The target was the thiol:disulfide interchange protein DsbD N-terminal domain-containing protein from Acidobacteriota.

Target sequence (residues cited without a prefix): MEPAARGSSFQIAVVMNIRPGFHVNAREKSEEYLIATDLKAQLPSGFRSGEVVYPKGKLEAFAFSKKPLNVYQGTVILRLPVDALATAPPGEQHIPLKLRYQACSTELCLPPTTLPLDAAVNIAASASEARPAHSEIFSHR

Starting antibody Fv (heavy chain H: and light chain L:, each numbered sequentially): VH: EVQLLESGGGLVQPGGSLRLSCAASGFTFEDYLFSWVRQAPGKGLEWVSAIAPYLGKTYYADSVKGRFTISRDNSKNTLYLQMNSLRDEDTAVYYCAKYSVFASDKEFADWGQGTLVTVSS VL: DIQMTQSPSSLSASVGDRVTITCQASQDILTLLNWYQQRPGKAPKLLIFEASTLQTGVPSRFSGSGSGTDFTFTISSLQPEDIATYYCQQLLRFPWTFGQGTKLEIK

This is the structural model for those sequences.
């Protein structure tokens, strides 16, 4: 006998708004010396995730690089699929995330940055949709 | 040791032309952005022009656009500024500046000692 | 174009004093700001880049802070060799404009 609440599956969407004139390196970076965009979750007990779904980047030429670079510009959405297991605590739960990226202008690269994020999800007996508080990931990169 | 040595300054009449050079050593010339910055006697610093590494995109202050041309010769480790149609207000010490394209580099920028350009009748 | 406004235009202080110079950008420049020292008759020398990072070889009495539009440069204990004019420069977008300069003298 299995007195499990119905498990639910949901997606966490991290929306990156990248300032015009700036870019970040795509997950599939072009050069070893660059830091790729990377999203990691620290899942609490009772949760399990799939792999982060990264969009394809675009190859662009920049003043500071000999070769075109695979980058993200504008608005970019990273998606993390998550399952709430039968053991997931009910009520509002918080899933910490860390977003690592390196922003560059057309002429200058900034140091890599790790941004802490928090996704709130409400766990009930029925399926729920979770949407993290918008990460206004500093659009000034 | 990074070295930047400007030359080619001098006295020239209004409407004349002059070419400045900046000889560089002690670093991989082709990897850096270069800029010309000028300072009129007793005045502050004024950005004049820049040239990016690799593809070599050029940028100019409005006050010199159309009259000045920045260029680089990576085989000679030399930066140039061709100045045409010179005016009295172009009188200044002209500095060559090297900039890293990564703000995480601990040696982000270096400047030369400057060369004086005097535009006088 | 982004305008950079320094305050004060000049200042006089005694050896050992804490000196503060400010720089205000006409728009948000993130942390893309340099501070330069120009001693009389010499070329400018980079002291601080990216608002707060010291260039190699720069004494620790120099520091910078700020982001966005408001930036501060500080000399924690003024030395006689610090007589110079100090300039800020924004590097967000060409033209990479300079502030008007702050002339520092010793009483």
């Amino acid at each position: 006998m299995e007195p499990a609440a119905r498990g639910s599956s949901f997606q966490i969407a991290v929306v990156m708004n990248i300032r015009p004139g700036f870019h970040v390196n795509a997950r599939e970076k072009s050069e070893e010396y660059l830091i790729a965009t990377d999203l990691k979750a620290q899942l609490p007990s009772g949760f399990r995730s799939g792999e982060v779904v990264y969009p394809k980047g675009k190859l662009e030429a920049f003043a500071f690089s000999k070769k075109p670079l695979n980058v993200y510009q504008g608005t970019v959405i990273l998606r993390l699929p998550v399952d709430a297991l039968a053991t997931a605590p009910p009520g509002e739960q918080h899933i910490p995330l860390k977003l690592r990226y390196q922003a560059c202008s057309t002429e200058l690269c900034l140091p890599p940055t790790t941004l802490p994020l928090d996704a709130a999800v409400n766990i009930a007996a029925s399926a729920s949709e979770a949407r993290p508080a918008h990460s206004e990931i500093f659009s000034h990169r | 040791e990074v070295q930047l040595l400007e030359s080619g300054g001098g006295l020239v009449q209004p409407g004349g032309s002059l070419r400045l050079s900046c000889a560089a050593s002690g670093f991989t010339f082709e990897d850096y952005l270069f800029s010309w910055v000028r300072q009129a006697p007793g005045k502050g610093l004024e950005w004049v022009s820049a040239i990016a590494p690799y593809l070599g995109k050029t940028y100019y202050a409005d006050s010199v656009k159309g009259r000045f041309t920045i260029s680089r010769d990576n085989s000679k480790n030399t930066l140039y500024l061709q100045m045409n149609s010179l005016r009295d207000e172009d009188t200044a010490v002209y500095y060559c500046a090297k900039y890293s394209v990564f703000a995480s580099d601990k040696e982000f920028a270096d400047w030369g000692q400057g060369t004086l350009v005097t535009v006088s009748s | 174009d982004i305008q950079m406004t320094q305050s004060p235009s000049s200042l006089s202080a005694s050896v050992g004093d804490r000196v503060t110079i400010t720089c205000q950008a006409s728009q948000d420049i993130l942390t893309l700001l340099n501070w330069y020292q120009q001693r009389p008759g010499k070329a400018p020398k980079l002291l601080i880049f990216e608002a707060s990072t010291l260039q190699t070889g720069v004494p620790s009495r120099f520091s910078g802070s700020g982001s966005g539009t408001d930036f501060t440069f500080t000399i924690s204990s003024l030395q006689p060799e610090d007589i110079a004019t100090y300039y800020c420069q924004q590097l967000l977008r060409f033209p990479w404009t300079f502030g008007q300069g702050t002339k520092l003298e010793i009483k």

All structures and binding outcomes were computed predictions, untested by experiment.

The first step combined H:Leu33Tyr + L:Glu50Met. H:Leu33 had no steady target contact, and L:Glu50 lay against Pro111. Predicted engagement of the target intensified greatly, and this variant became the working design. H:Tyr33 packed against Phe64 and Glu107 and hydrogen-bonded to the Glu107 backbone, while L:Met50 grazed Leu108 and Leu110. L:Leu91 and L:Trp96 also met Leu108, and H:Pro53 met Phe64, although H:Tyr59 lost its hydrogen bond to Glu107. The tyrosine's reach and the removal of a charge beside nonpolar residues could each have helped, but their effects were not separated.

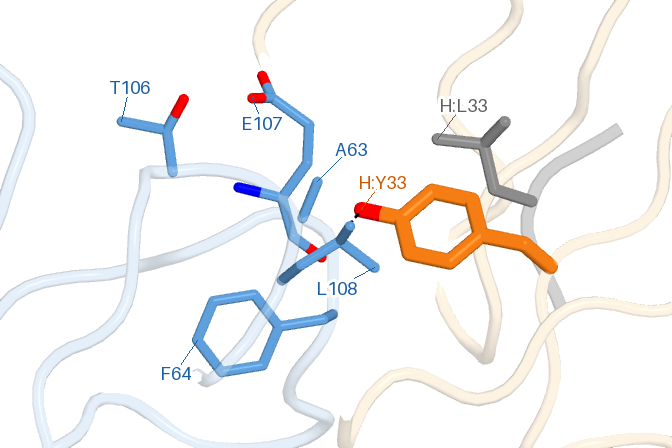
H:Leu33Tyr near Phe64, Glu107 and Leu108, with the old side chain in gray, the new one in orange and target residues in blue. Dashes in these pictures mark polar contacts in a single prediction; the text follows the consensus of the predictions, so the two can differ.

H:Pro53Tyr replaced a CDR-H2 proline that rested on Phe64. The modelled result was a large loss of binding relative to the working design. The tyrosine could not be placed reliably, so contacts offered no explanation. A bulky ring may have been hard to fit here, or the loop may have depended on proline's constrained backbone.

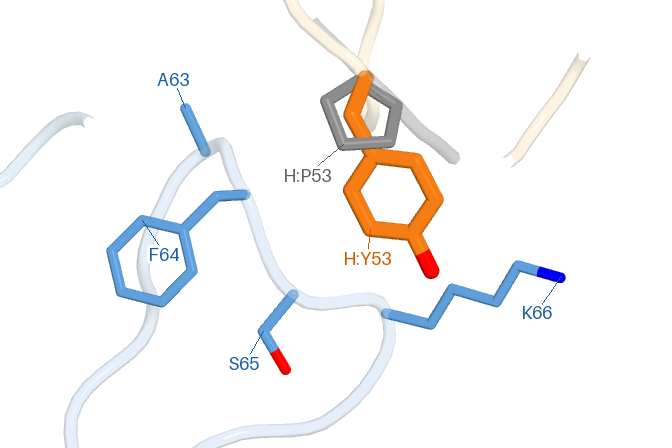
H:Pro53Tyr with Ala63, Phe64, Ser65 and Lys66.

H:Tyr54Arg changed the neighboring residue, which lay across Phe64, Ser65 and Lys66. The swap left the Fv a much weaker predicted binder. Arginine contacted only Lys66, bringing like charges together, and the salt bridge from H:Glu30 to Lys66 disappeared. The loss of broad aromatic packing, compounded by repulsion, was the likely cause.

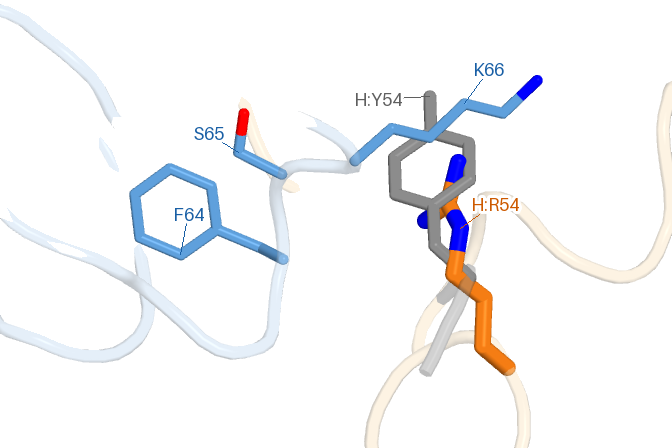
H:Tyr54Arg with Phe64, Ser65 and Lys66.

H:Ser100Asn altered a CDR-H3 serine that only brushed Leu108. The mutation weakened computed binding. Asparagine was just as peripheral, and nearby contacts were reshuffled: H:Tyr33 traded Phe64 for Leu108, and H:Ser104 left Pro111. Direct contacts did not explain the loss, though the larger side chain may have disturbed the loop.

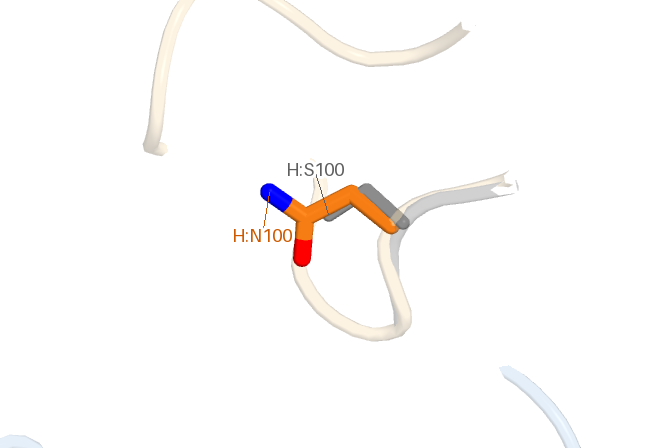
H:Ser100Asn, with no target residue close enough to be drawn.

H:Phe102Pro removed a ring that packed against the target's Tyr33, Leu34 and Cys109. Predicted engagement waned sharply. Proline retained Tyr33 and Cys109 but did not reach Leu34. Besides offering less surface, it probably restricted the backbone between H:Val101 and H:Ala103, both of which formed main-chain hydrogen bonds with Cys109.

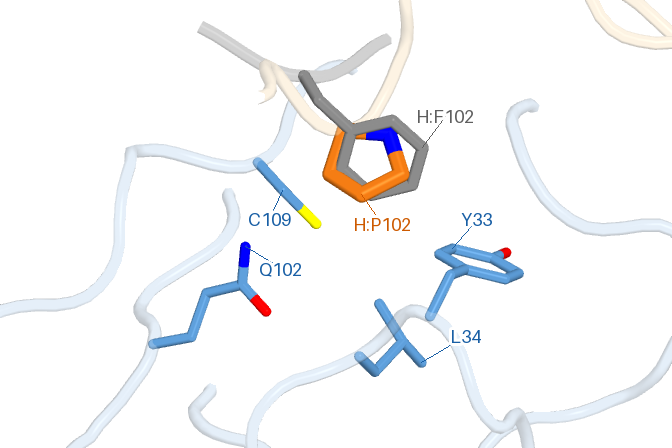
H:Phe102Pro with the target's Tyr33, Leu34, Gln102 and Cys109.

L:Leu32Met exchanged a CDR-L1 leucine in contact with Leu110. When binding was modelled, the variant fell short of the working design. Methionine reached Phe22 and Leu108 as well as Leu110, but heavy-chain contacts with Ala63 and Pro111 were lost. Its wider reach evidently brought no net benefit, perhaps because a longer side chain shifted the fit elsewhere.

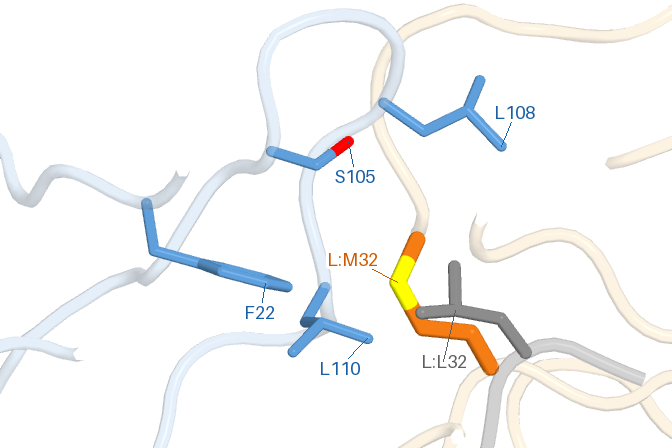
L:Leu32Met with Phe22, Ser105, Leu108 and Leu110.

H:Pro53Ile returned to the proline resting on Phe64. Swapping in isoleucine gave a far weaker binder in the prediction. Contact with Phe64 remained, and H:Tyr54 gained a main-chain hydrogen bond to Ala63, but H:Ala52 left Ala63 and the H:Glu30 salt bridge to Lys66 was lost. Together with the tyrosine result, this suggested that proline mattered for its compactness or for shaping the loop.

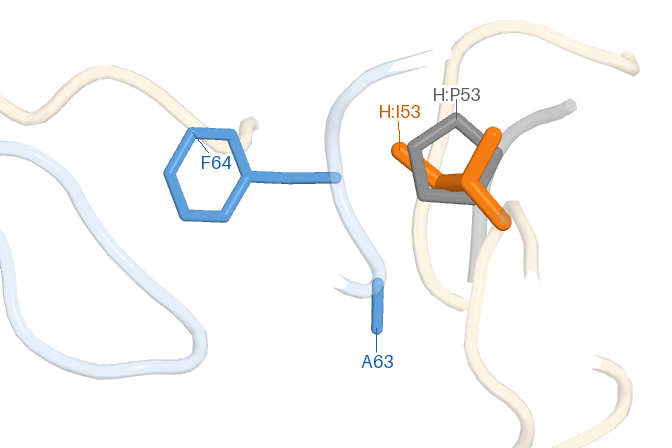
H:Pro53Ile with Ala63 and Phe64.

H:Ala103Glu replaced an alanine that touched Pro111 and paired its backbone with that of Cys109. The mutation greatly weakened predicted binding. Glutamate still lay against Pro111, but the main-chain hydrogen bond was gone. A carboxylate is costly to strip of water, and it probably suited this nonpolar stretch too poorly to let the backbones pair.

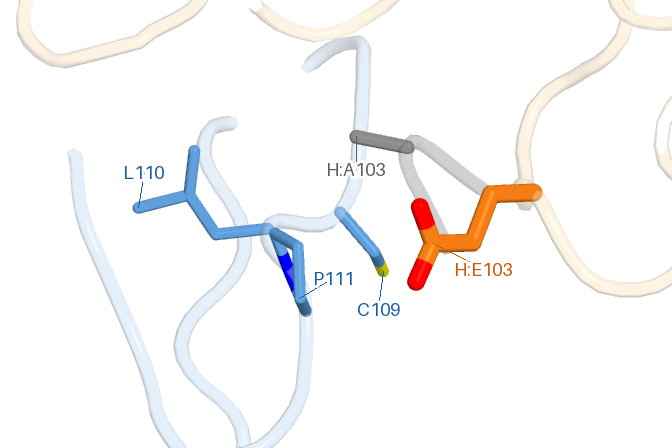
H:Ala103Glu with Cys109, Leu110 and Pro111.

L:Leu30Glu changed a leucine that leaned on Arg19 and Phe22. Computed engagement persisted essentially unchanged, and the mutation was not carried forward. Glutamate preserved both contacts and added salt bridges to Arg19 and Arg141. These ion pairs may only have offset the cost of desolvation and the loss of a hydrophobic side chain.

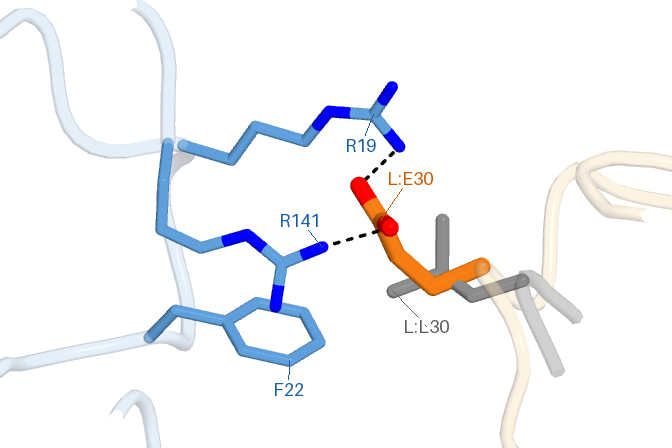
L:Leu30Glu with Arg19, Phe22 and Arg141.

H:Ala103Leu revisited the alanine that contacted Pro111 and hydrogen-bonded to the Cys109 backbone. The predicted result was a gain in binding, and the variant became the working design. Leucine kept the main-chain bond and packed against Leu108 and Leu110. L:Met50 now met Pro111, while L:Leu32 drew back from Leu110. The improvement probably came from covering the leucines on either side of Cys109 without disturbing the backbone pairing.

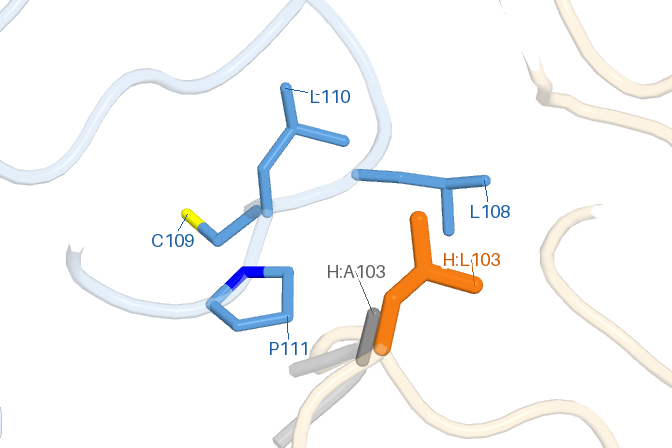
H:Ala103Leu with Leu108, Cys109, Leu110 and Pro111.

The next step combined H:Leu103Gln + L:Leu32Tyr. H:Leu103 covered Leu108 and Leu110 and paired with Cys109, whereas L:Leu32 only skimmed Phe22 and Leu110. The swaps left the Fv a much weaker binder in the model. Glutamine hydrogen-bonded to the Cys109 backbone, but the main-chain pairing and leucine packing were lost. L:Tyr32 packed on Phe22, Leu108 and Leu110 and hydrogen-bonded to the Ser105 and Leu108 backbones. Either mutation could have been responsible, since the pair echoed both the polar replacement at H:103 and the enlargement at L:32 tried earlier.

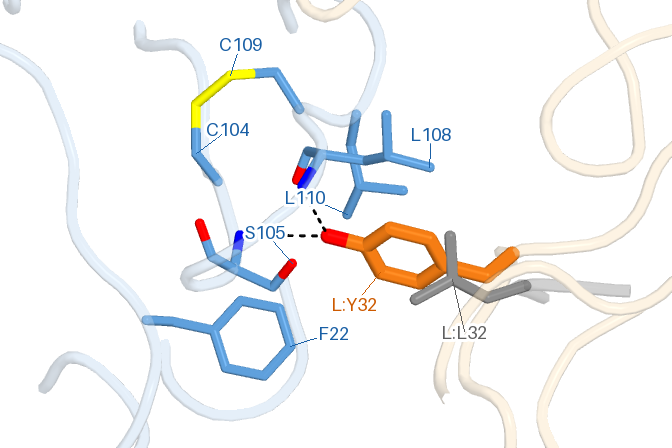
L:Leu32Tyr with Phe22, Ser105, Leu108 and Leu110.

H:Leu103Ile substituted an isomer for the leucine spanning Leu108 and Leu110. This weakened predicted binding. Isoleucine retained the Cys109 main-chain bond and the Leu110 contact but missed Leu108, and L:Met50 lost Pro111. Shape therefore appeared to matter alongside hydrophobicity, with branching next to the backbone fitting less well.

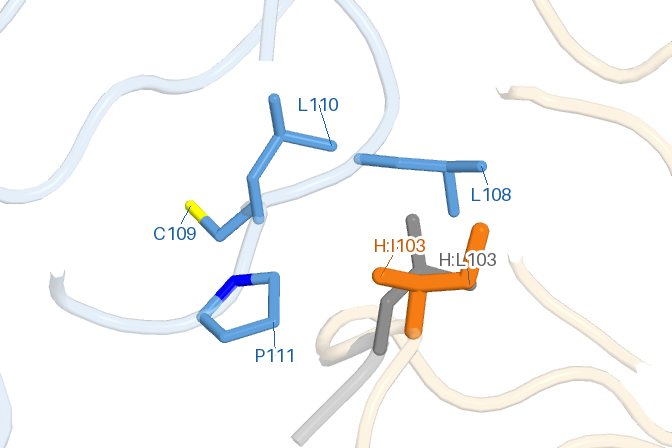
H:Leu103Ile with Leu108, Cys109, Leu110 and Pro111.

In H:Tyr54Asp + H:Leu55Ile, the original tyrosine covered Phe64, Ser65 and Lys66, and the leucine lay at the fringe of Ser65 and Lys66. Modelled engagement waned steeply. Aspartate touched only Lys66, forming no salt bridge, and isoleucine had no lasting contact. Although the mutations were not separated, both charges had now fared poorly at H:54, pointing to loss of the ring as the common cause.

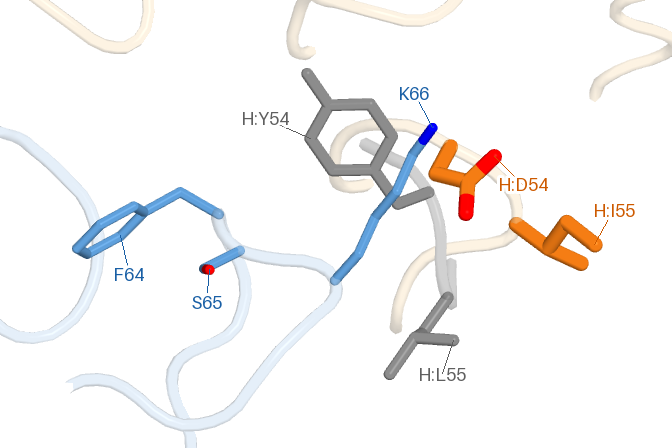
H:Tyr54Asp + H:Leu55Ile with Phe64, Ser65 and Lys66.

H:Lys57Phe + H:Ser100Asn changed residues that made only glancing contact with Ala63 and Leu108, respectively. Computed binding showed a loss relative to the working design. Phenylalanine settled against Ala63, while asparagine stayed marginal to Leu108. Because H:Ser100Asn alone had been unfavorable in the earlier background, it may have accounted for the decline, leaving the effect of phenylalanine unresolved.

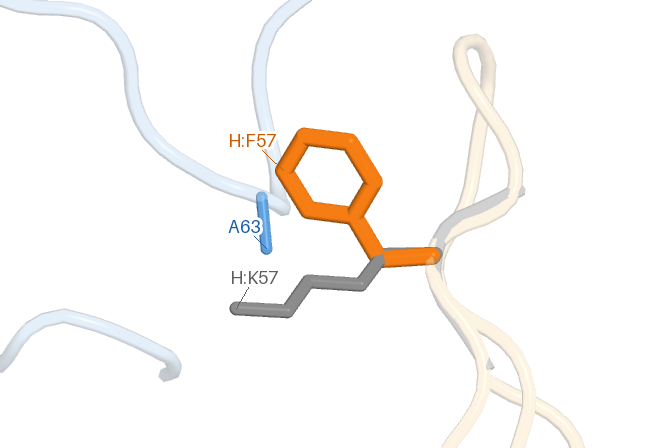
H:Lys57Phe with Ala63.

H:Phe102Tyr + H:Leu103Gly altered adjacent CDR-H3 residues, the first packed against the target's Tyr33 and Cys109 and the second against Leu108 and Leu110. The pair left the Fv a weaker predicted binder. Tyrosine reproduced the phenylalanine's contacts, and glycine kept the Cys109 main-chain bond but gave up the leucine packing. L:Leu32 regained Leu110, and H:Ser104 lost Pro111. The missing side chain and added flexibility at H:103 were the likelier causes, although an effect of the tyrosine hydroxyl could not be excluded.

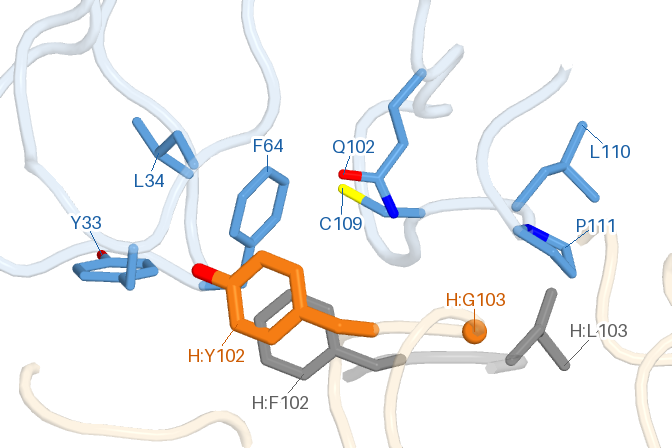
H:Phe102Tyr + H:Leu103Gly with the target's Tyr33, Cys109, Leu110 and Pro111.

The best design overall carried H:Leu33Tyr + H:Ala103Leu + L:Glu50Met. It had a confidently modelled interface and was predicted to bind far better than the starting Fv.

Final sequence: VH: EVQLLESGGGLVQPGGSLRLSCAASGFTFEDYYFSWVRQAPGKGLEWVSAIAPYLGKTYYADSVKGRFTISRDNSKNTLYLQMNSLRDEDTAVYYCAKYSVFLSDKEFADWGQGTLVTVSS VL: DIQMTQSPSSLSASVGDRVTITCQASQDILTLLNWYQQRPGKAPKLLIFMASTLQTGVPSRFSGSGSGTDFTFTISSLQPEDIATYYCQQLLRFPWTFGQGTKLEIK

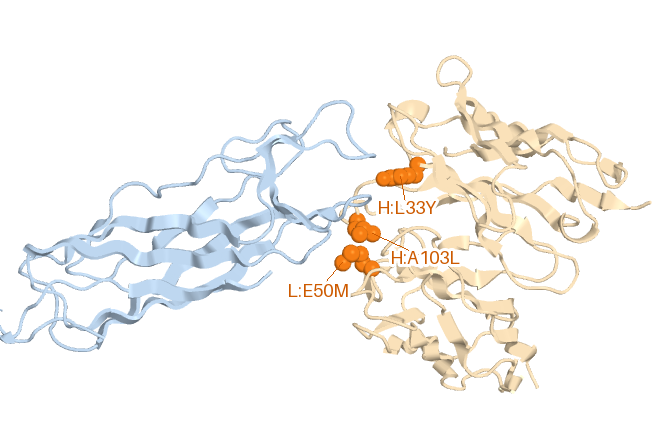
The whole final complex, with the target in pale blue, the binder in pale orange and side chains that differ from the start as orange spheres.

The predictions favored a binder that paired its backbone with Cys109, through H:Val101 and H:Leu103, and surrounded the Glu107 to Pro111 loop with largely nonpolar side chains. Leucine was the best residue tried at H:103, where it covered Leu108 and Leu110. H:Phe108, L:Leu91 and L:Trp96 also enclosed Leu108, L:Phe94 lay on Glu107, and an aromatic ring at H:102 met the target's Tyr33 and Cys109. Tyrosine at H:33, linking Phe64 to the Glu107 backbone, was favored jointly with methionine at L:50 beside Pro111. Along Ala63 to Lys66, the preferred residues were proline at H:53 and tyrosine at H:54. Near Arg19 and Phe22, L:30 accepted leucine or glutamate about equally.

The predictions disfavored replacing H:Pro53 with larger residues, proline at H:102 and asparagine at H:100. Variants with a charge at H:54, a longer side chain at L:32, or a polar, β-branched or absent side chain at H:103 also fared worse, though some carried a second mutation. Additional contacts or salt bridges did not by themselves improve predicted binding, which was best where close nonpolar packing accompanied intact backbone pairing.